Designing a nanobody against gamma-glutamylcyclotransferase

The starting design is a 113-residue nanobody, modelled against a surface of loops, strands and helices on a gamma-glutamylcyclotransferase from Alphaproteobacteria. All structures and binding outcomes here are computed, not measured.

Target sequence: MANSTMANSTILYFAYGSNMLLQRLIDRCPSARALGVAVAYCHYISFGLAGRDGSGKAVIIKSQDRDDCVFGVLFELAESELMDLDRFEIKYKRNDKFEVVMDGQNHLTTTYYVPKADIEIGLLPMDWYRDICVAGARQHGLDADYIAELEALIVRQDPDNAGHKYLQNLSIESL

Starting design: QVQLQESGGGLVQAGGSLRLSCAASGNTSSIKEMGWYRQAPGKEREFVAAINIGGNTGYADSVKGRFTISRDNAKNTVYLQMNSLKPEDTAVYYCASANERYWGQGTQVTVSS

Modelled complex:
Amino acid sequence: MANSTMANSTILYFAYGSNMLLQRLIDRCPSARALGVAVAYCHYISFGLAGRDGSGKAVIIKSQDRDDCVFGVLFELAESELMDLDRFEIKYKRNDKFEVVMDGQNHLTTTYYVPKADIEIGLLPMDWYRDICVAGARQHGLDADYIAELEALIVRQDPDNAGHKYLQNLSIESL
Amino acid sequence: QVQLQESGGGLVQAGGSLRLSCAASGNTSSIKEMGWYRQAPGKEREFVAAINIGGNTGYADSVKGRFTISRDNAKNTVYLQMNSLKPEDTAVYYCASANERYWGQGTQVTVSS
Repeated sequence: MANSTMANSTILYFAYGSNMLLQRLIDRCPSARALGVAVAYCHYISFGLAGRDGSGKAVIIKSQDRDDCVFGVLFELAESELMDLDRFEIKYKRNDKFEVVMDGQNHLTTTYYVPKADIEIGLLPMDWYRDICVAGARQHGLDADYIAELEALIVRQDPDNAGHKYLQNLSIESL
Repeated sequence: QVQLQESGGGLVQAGGSLRLSCAASGNTSSIKEMGWYRQAPGKEREFVAAINIGGNTGYADSVKGRFTISRDNAKNTVYLQMNSLKPEDTAVYYCASANERYWGQGTQVTVSS
């Protein structure tokens, strides 16, 4: 039996890495619309997913410490675009029942994660990847102390400065 | 706030061994991964070895089989056992908590031929 999905169906997507930057997300999912800042309690971020250049990409990890949390952005996007997002997140697994809090209310969302056993140790994010995450965090007004923590991340330097040129070329309205 | 203190660096002949220690103090419950990075003069800081709270380890290819990282959770201390040292291992070695964005002051390791 074919799924009777409506053409206008939307899903909630929790972004906590480089996809927090709306311009980047819209390039992949044109329907994406920011709803606000959301928090994943009892989680922390690692950079334990290797990119092609050997640098680390953000992964969200469940924590035993109840004081740990991950700030991110809750987006609404067309369900039909979820397959496109999956293609950009091919090394991640998708969780469609991921709980976040926005404005004091719980939401079940889609997010991307890596199983704990598959997390790589010792990876560092590239400077441009960190800067894209910071740009997205600033764009949506994430907690100032959390943004400072992102800015202070230990990073690898990109000798070509390619990511900084990408940020400079984005629309001012988008930043 | 977390403070990281390295010890155990020094001068050693090629083929020799050193053991580095990194003691963490302060809000240590927030530390999820600790590791060692090194920087030789005129070069970028590079990853050496790291260990997470679950005991999983990672090593740079250049040190696999020669270096061993371990941790003592009760002491909040990470150790780097460095065997079969080579002159190219000469560098300042930094302890870091990457998830907590803290670096130690560094300890010099010099391997003489």

Numbering runs sequentially along each chain, not by an antibody scheme. In the binder's first variable loop, CDR1, Lys32 lies against target Tyr44 and forms a salt bridge with target Asp68, while Glu33 contacts target Ile121 and hydrogen-bonds to the backbone of target Gly122. Asn52 and Asn56 of CDR2 also meet target Ile121, and Arg101 of CDR3 rests on target Ala152 and Leu153. From the binder's framework, Tyr37, Phe47 and Trp103 cover target Leu124, Gly122 and Ile154, respectively. Every replacement is made in the binder, on the best design so far.

Trial 1. N52F, G58L and R101H together greatly weaken predicted affinity. The original residues at 52 and 101 sit against target Ile121 and the Ala152/Leu153 pair, respectively, with Gly58 just reaching Ile121. The variant cannot be placed reliably, so no single replacement can be blamed.

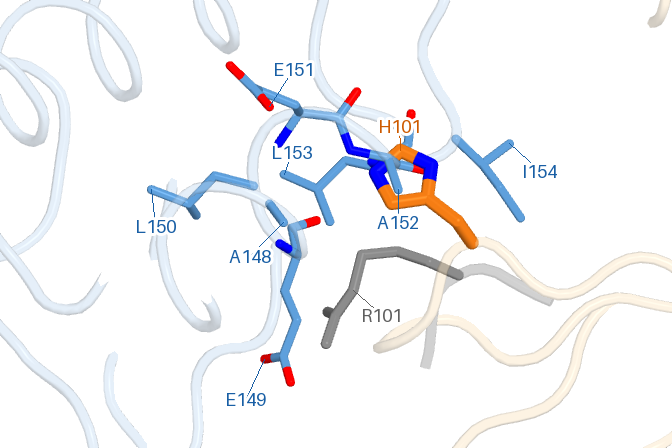
R101H overlaid on the earlier pose near target Ala152 and Leu153, with the old side chain gray, the new one orange and target residues blue. These views use one predicted model apiece and draw its polar contacts as dashes; only those that persist from model to model count as bonds in the text.

Trial 2. The binder bearing K32M and R101N is predicted to fall far short of the starting design. No dependable pose emerges. Uncharged methionine cannot keep the salt bridge to target Asp68, which may account for part of the loss.

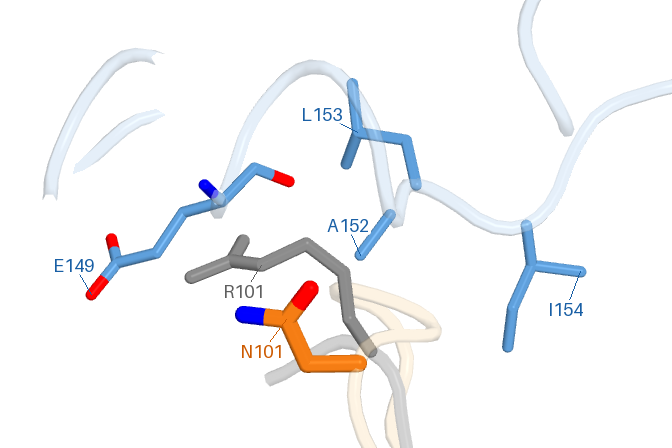
R101N overlaid on the earlier pose, beside target Ala152 and Leu153.

Trial 3. Under S29D and R101K, modelled binding is severely impaired. Binder Ser29 grazes target Asp65, so an aspartate there might be repelled, while lysine keeps arginine's charge but not its shape. An uncertain pose leaves the cause open.

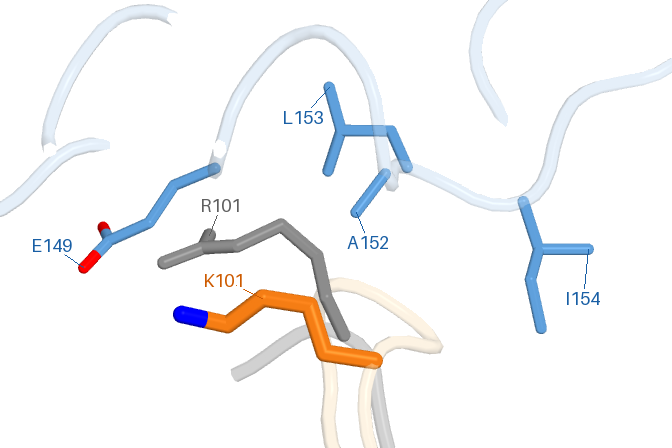
R101K with target Glu149, Ala152, Leu153 and Ile154.

Trial 4. N52Y, N99A and R101Y sharply lower expected affinity. Binder Asn99 has little contact with target Ile45 to lose, whereas both tyrosines bring rings to positions already against the target. Crowding is plausible, but there is no trustworthy pose to show it.

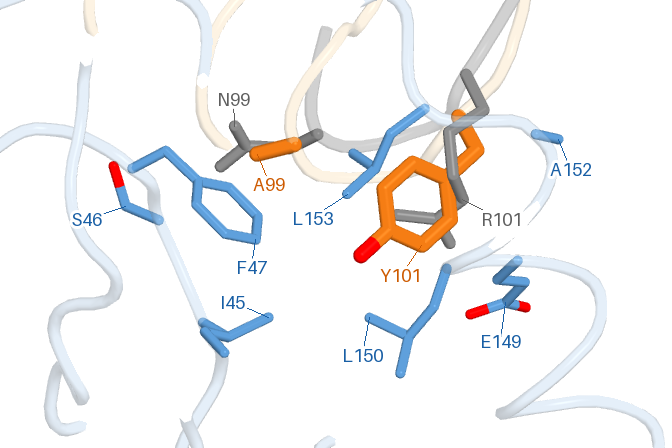
R101Y and N99A near target Ile45, Ala152 and Leu153.

Trial 5. The binder bearing K32Y and G58N does far worse than the starting design in the prediction. Its placement is unresolved. Tyrosine removes the charge facing target Asp68, though adding a side chain at 58, near target Ile121, could also matter.

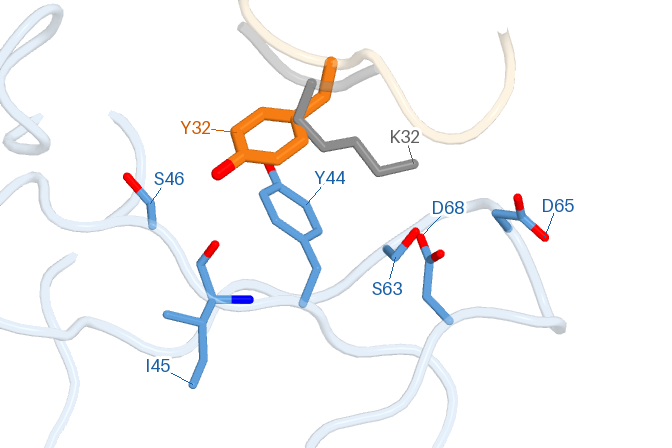
K32Y overlaid on the earlier pose, near target Tyr44, Asp65 and Asp68.

Trial 6. With K32I, G58Y and R101Y, computed binding is greatly impaired. Again the partner of target Asp68 is lost and a small glycine grows, alongside a change facing target Ala152. Without a reliable pose, these effects cannot be separated.

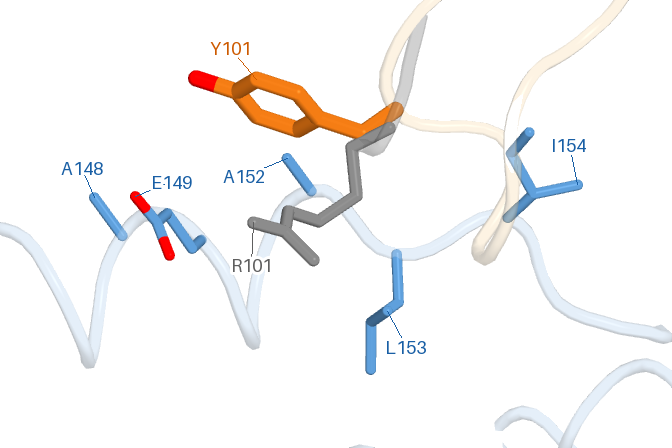
R101Y overlaid on the earlier pose, near target Glu149, Ala152 and Leu153.

Trial 7. S29T and A50P weaken predicted affinity drastically. The original contacts, with target Asp65, Ile121 and Gly122, are too faint to explain why no credible pose remains. Proline at 50 may distort the binder strand leading into CDR2.

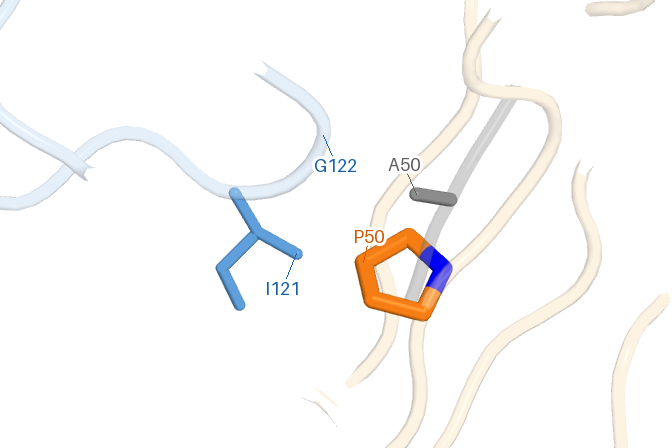
A50P beside target Ile121 and Gly122.

Trial 8. The binder bearing S29H and I51W is predicted to perform about like the starting design. Before and after, these positions only brush target Asp65 and Ile121, which may be why larger residues fit. Binder Lys32 gains a salt bridge to target Asp65 without evident net benefit, and the starting design stays.

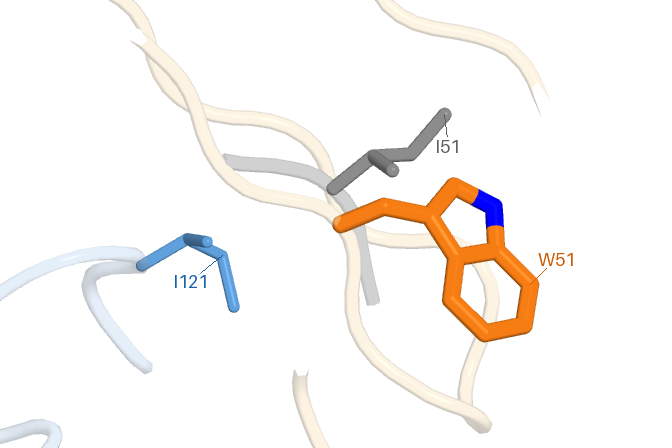
I51W beside target Ile121.

Trial 9. Under E33Y alone, modelled binding is severely impaired. Glutamate lies against target Ile121 and hydrogen-bonds to the Gly122 backbone, whereas the tyrosine variant has no settled pose. A bulky ring probably cannot reproduce the carboxylate's geometry.

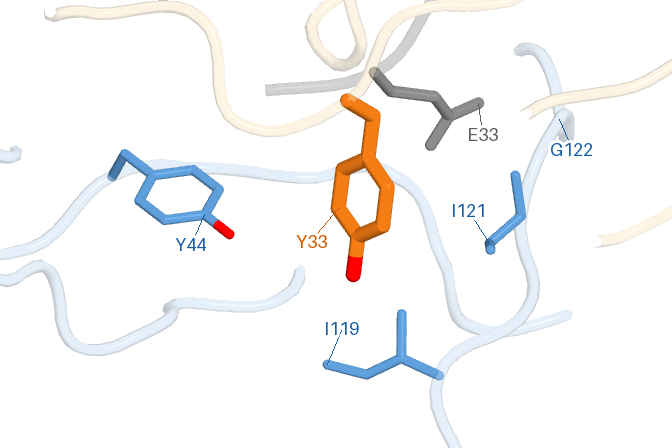
E33Y with target Tyr44, Ile119, Ile121 and Gly122.

Trial 10. N56L and R101P improve predicted affinity, and both are carried forward. Leucine keeps the contact with target Ile121 and offers it a nonpolar surface. Proline only skims target Ala152 and Ile154, making less contact than arginine did, but it may stiffen CDR3. Either could supply the gain.

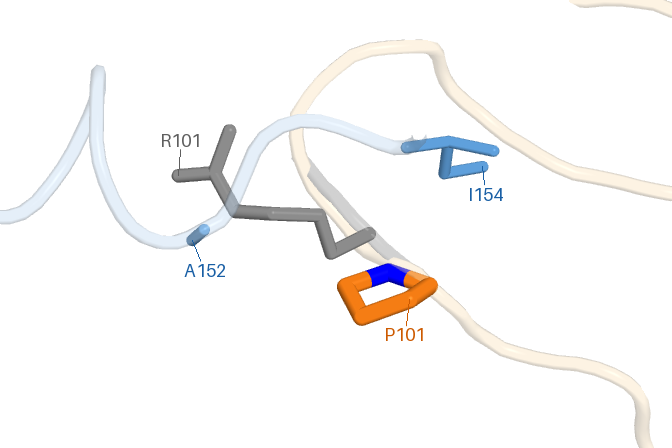
R101P near target Ala152 and Ile154, with the old binder overlaid on the new pose.

Trial 11. The binder bearing I51L and P101M is predicted to underperform the best design so far. Both original residues touch the target only lightly, so contacts do not explain this, and the new pose is uncertain. Losing proline's backbone restraint is one possibility.

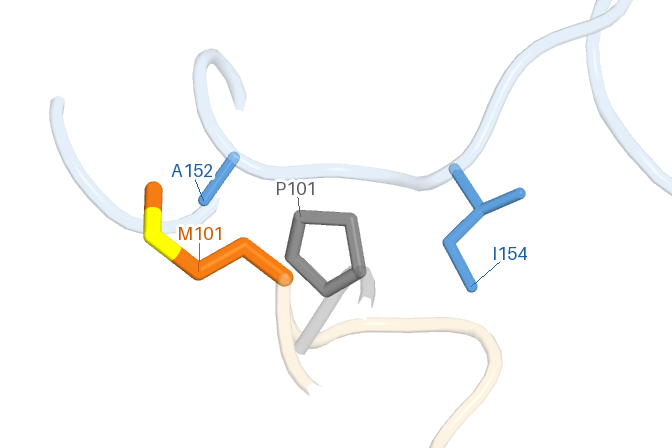
P101M overlaid on the earlier pose, beside target Ala152 and Ile154.

Trial 12. With G54L, L56P and A98V, computed binding is impaired. Binder position 54, previously without steady contact, now brushes target Tyr44, Ile61 and Lys116, and position 98 shifts its light touch from target Leu153 and Ile154 to Leu124. Binder Pro56 still meets target Ile121, but might strain CDR2.

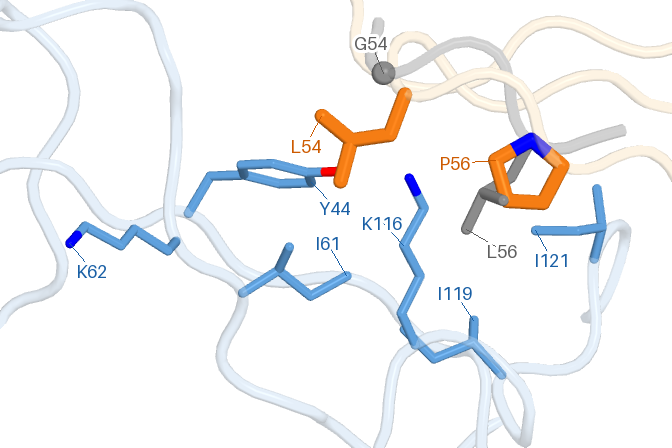
L56P and G54L near target Tyr44, Ile61, Lys116 and Ile121.

Trial 13. E33Y and P101R greatly reduce expected affinity. No reliable pose is found. Arginine returns to 101, but the earlier result for E33Y alone suggests that disturbing the contact with target Ile121 and Gly122 is enough to cause the drop.

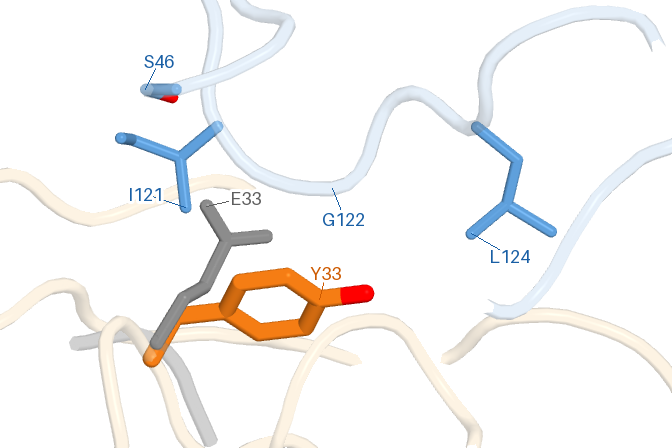
E33Y overlaid on the earlier pose, near target Ile121, Gly122 and Leu124.

Trial 14. The binder bearing G54D and A98V outperforms the best design so far in the prediction, and both replacements stay. Where glycine had no steady partner, Asp54 forms a salt bridge with target Lys116. Valine replaces alanine's faint contacts with a firmer one on target Leu124. A98V also appears in trial 12, so it does not guarantee a gain; the charge pairing plausibly contributes.

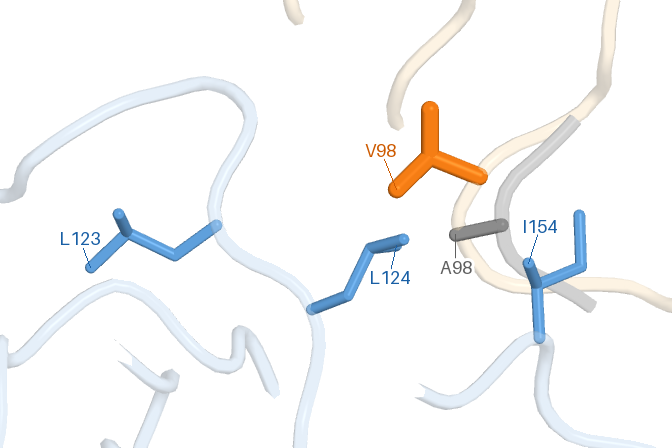
A98V with target Leu123, Leu124 and Ile154.

Trial 15. Under K32G, modelled binding is greatly impaired. Glycine loses both the packing against target Tyr44 and the salt bridge to target Asp68. This single replacement isolates binder Lys32, whose long hydrocarbon stem and charged tip appear to suit those two partners.

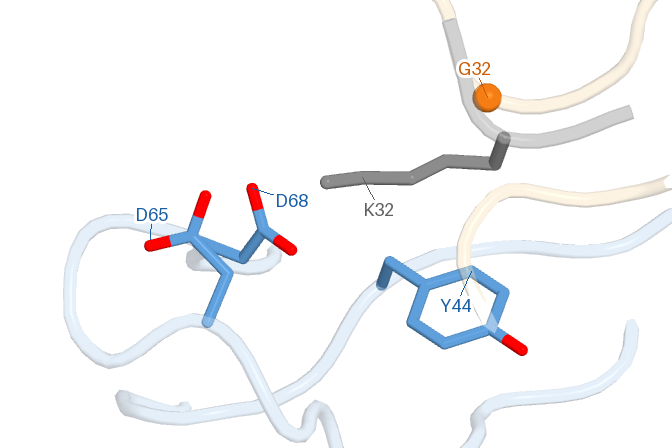
K32G with target Tyr44, Asp65 and Asp68.

Trial 16. T57V, A96L and E100A raise predicted affinity, and all three are kept. Binder Leu96 sits against target Ile154, which alanine hardly reached. Binder Val57 remains marginal at target Ile121, and Ala100 grazes target Leu153 as well as Ile154. Better nonpolar packing is a likely contributor, though removing glutamate's charge may help too.

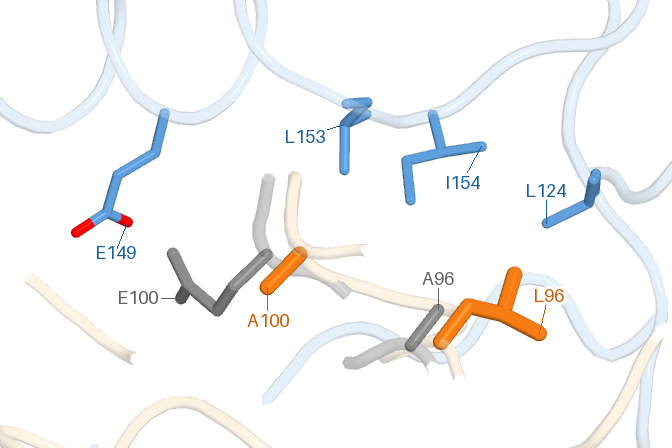
E100A and A96L near target Leu124, Glu149, Leu153 and Ile154.

Trial 17. The binder bearing K32F, V98K and P101R is predicted to trail the best design so far by a wide margin. The pose shifts, and binder Phe32 contacts target Tyr44 and Asp68 without a salt bridge. Binder Val98, by now only skimming target Leu123 and Leu124, gives way to a lysine that hydrogen-bonds to the Leu123 backbone. Position 101 rests on target Ala152 before and after. The lost charge pair is a reasonable suspect.

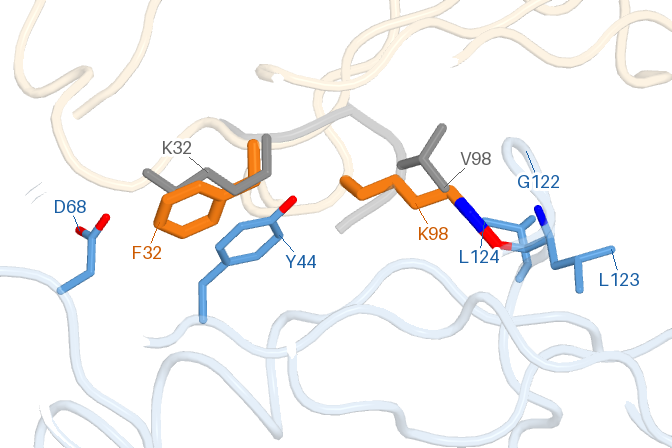
V98K and K32F near target Tyr44, Asp68, Leu123 and Leu124.

Trial 18. With L96Y, computed binding is improved, and the replacement is kept. Tyrosine retains the contact with target Ile154 and adds target Leu124, suggesting that its broad ring spans the two. Elsewhere, binder Asp54 gains a hydrogen bond to target Tyr44, while binder Val98 meets target Phe47 and forms a backbone-to-backbone hydrogen bond with target Ile154.

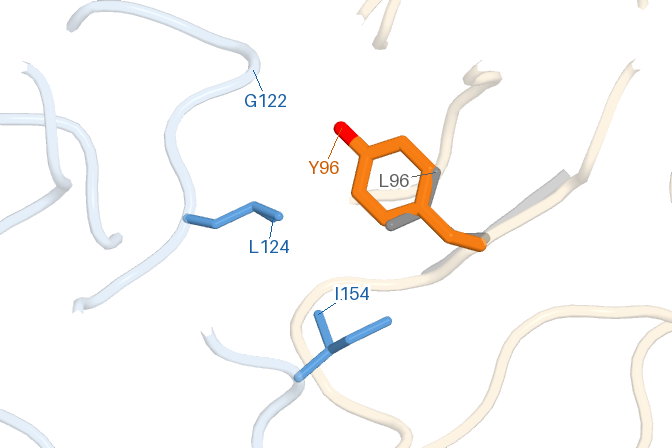
L96Y with target Gly122, Leu124 and Ile154.

The best design overall comes from trial 18 and carries G54D, N56L, T57V, A96Y, A98V, E100A and R101P. It is predicted to bind far better than the start, with a confidently modelled interface.

Final design: QVQLQESGGGLVQAGGSLRLSCAASGNTSSIKEMGWYRQAPGKEREFVAAINIDGLVGYADSVKGRFTISRDNAKNTVYLQMNSLKPEDTAVYYCYSVNAPYWGQGTQVTVSS

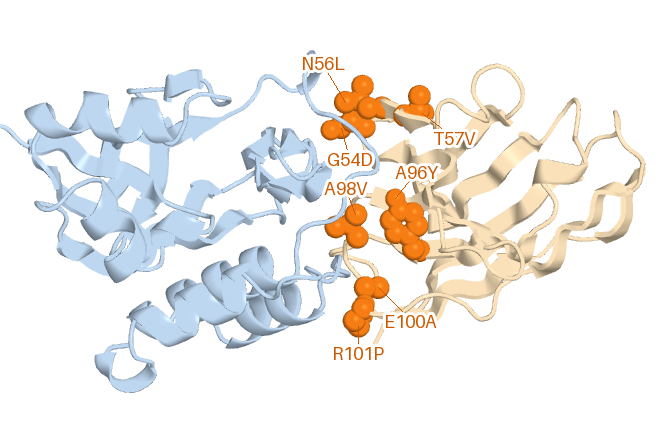
The whole final complex, with the target pale blue, the binder pale orange and side chains that differ from the start as orange spheres.

Against this target, the predictions favor keeping two polar anchors in the binder: Lys32, facing target Tyr44 and Asp68, and Glu33, reaching the backbone of target Gly122. They also prefer tyrosine to leucine at binder position 96, where it joins framework Tyr37 and Trp103 over target Leu124 and Ile154. Each of these three preferences rests on a single replacement.

Other favored binder residues arrive in combinations, so their individual worth is less certain: an acidic Asp54 opposite target Lys116, a nonpolar Leu56 against target Lys116, Ile119 and Ile121, a compact Val98 by target Phe47, and Pro101 on target Ala152.

The predictions argue most clearly against removing the binder's lysine at 32 or putting tyrosine at 33. More tentatively, they disfavor proline at 50 or 56 and larger residues at 58, each tried only alongside other changes. The favored binder keeps its charged anchors matched and covers the target's exposed leucine and isoleucine side chains with nonpolar or aromatic ones.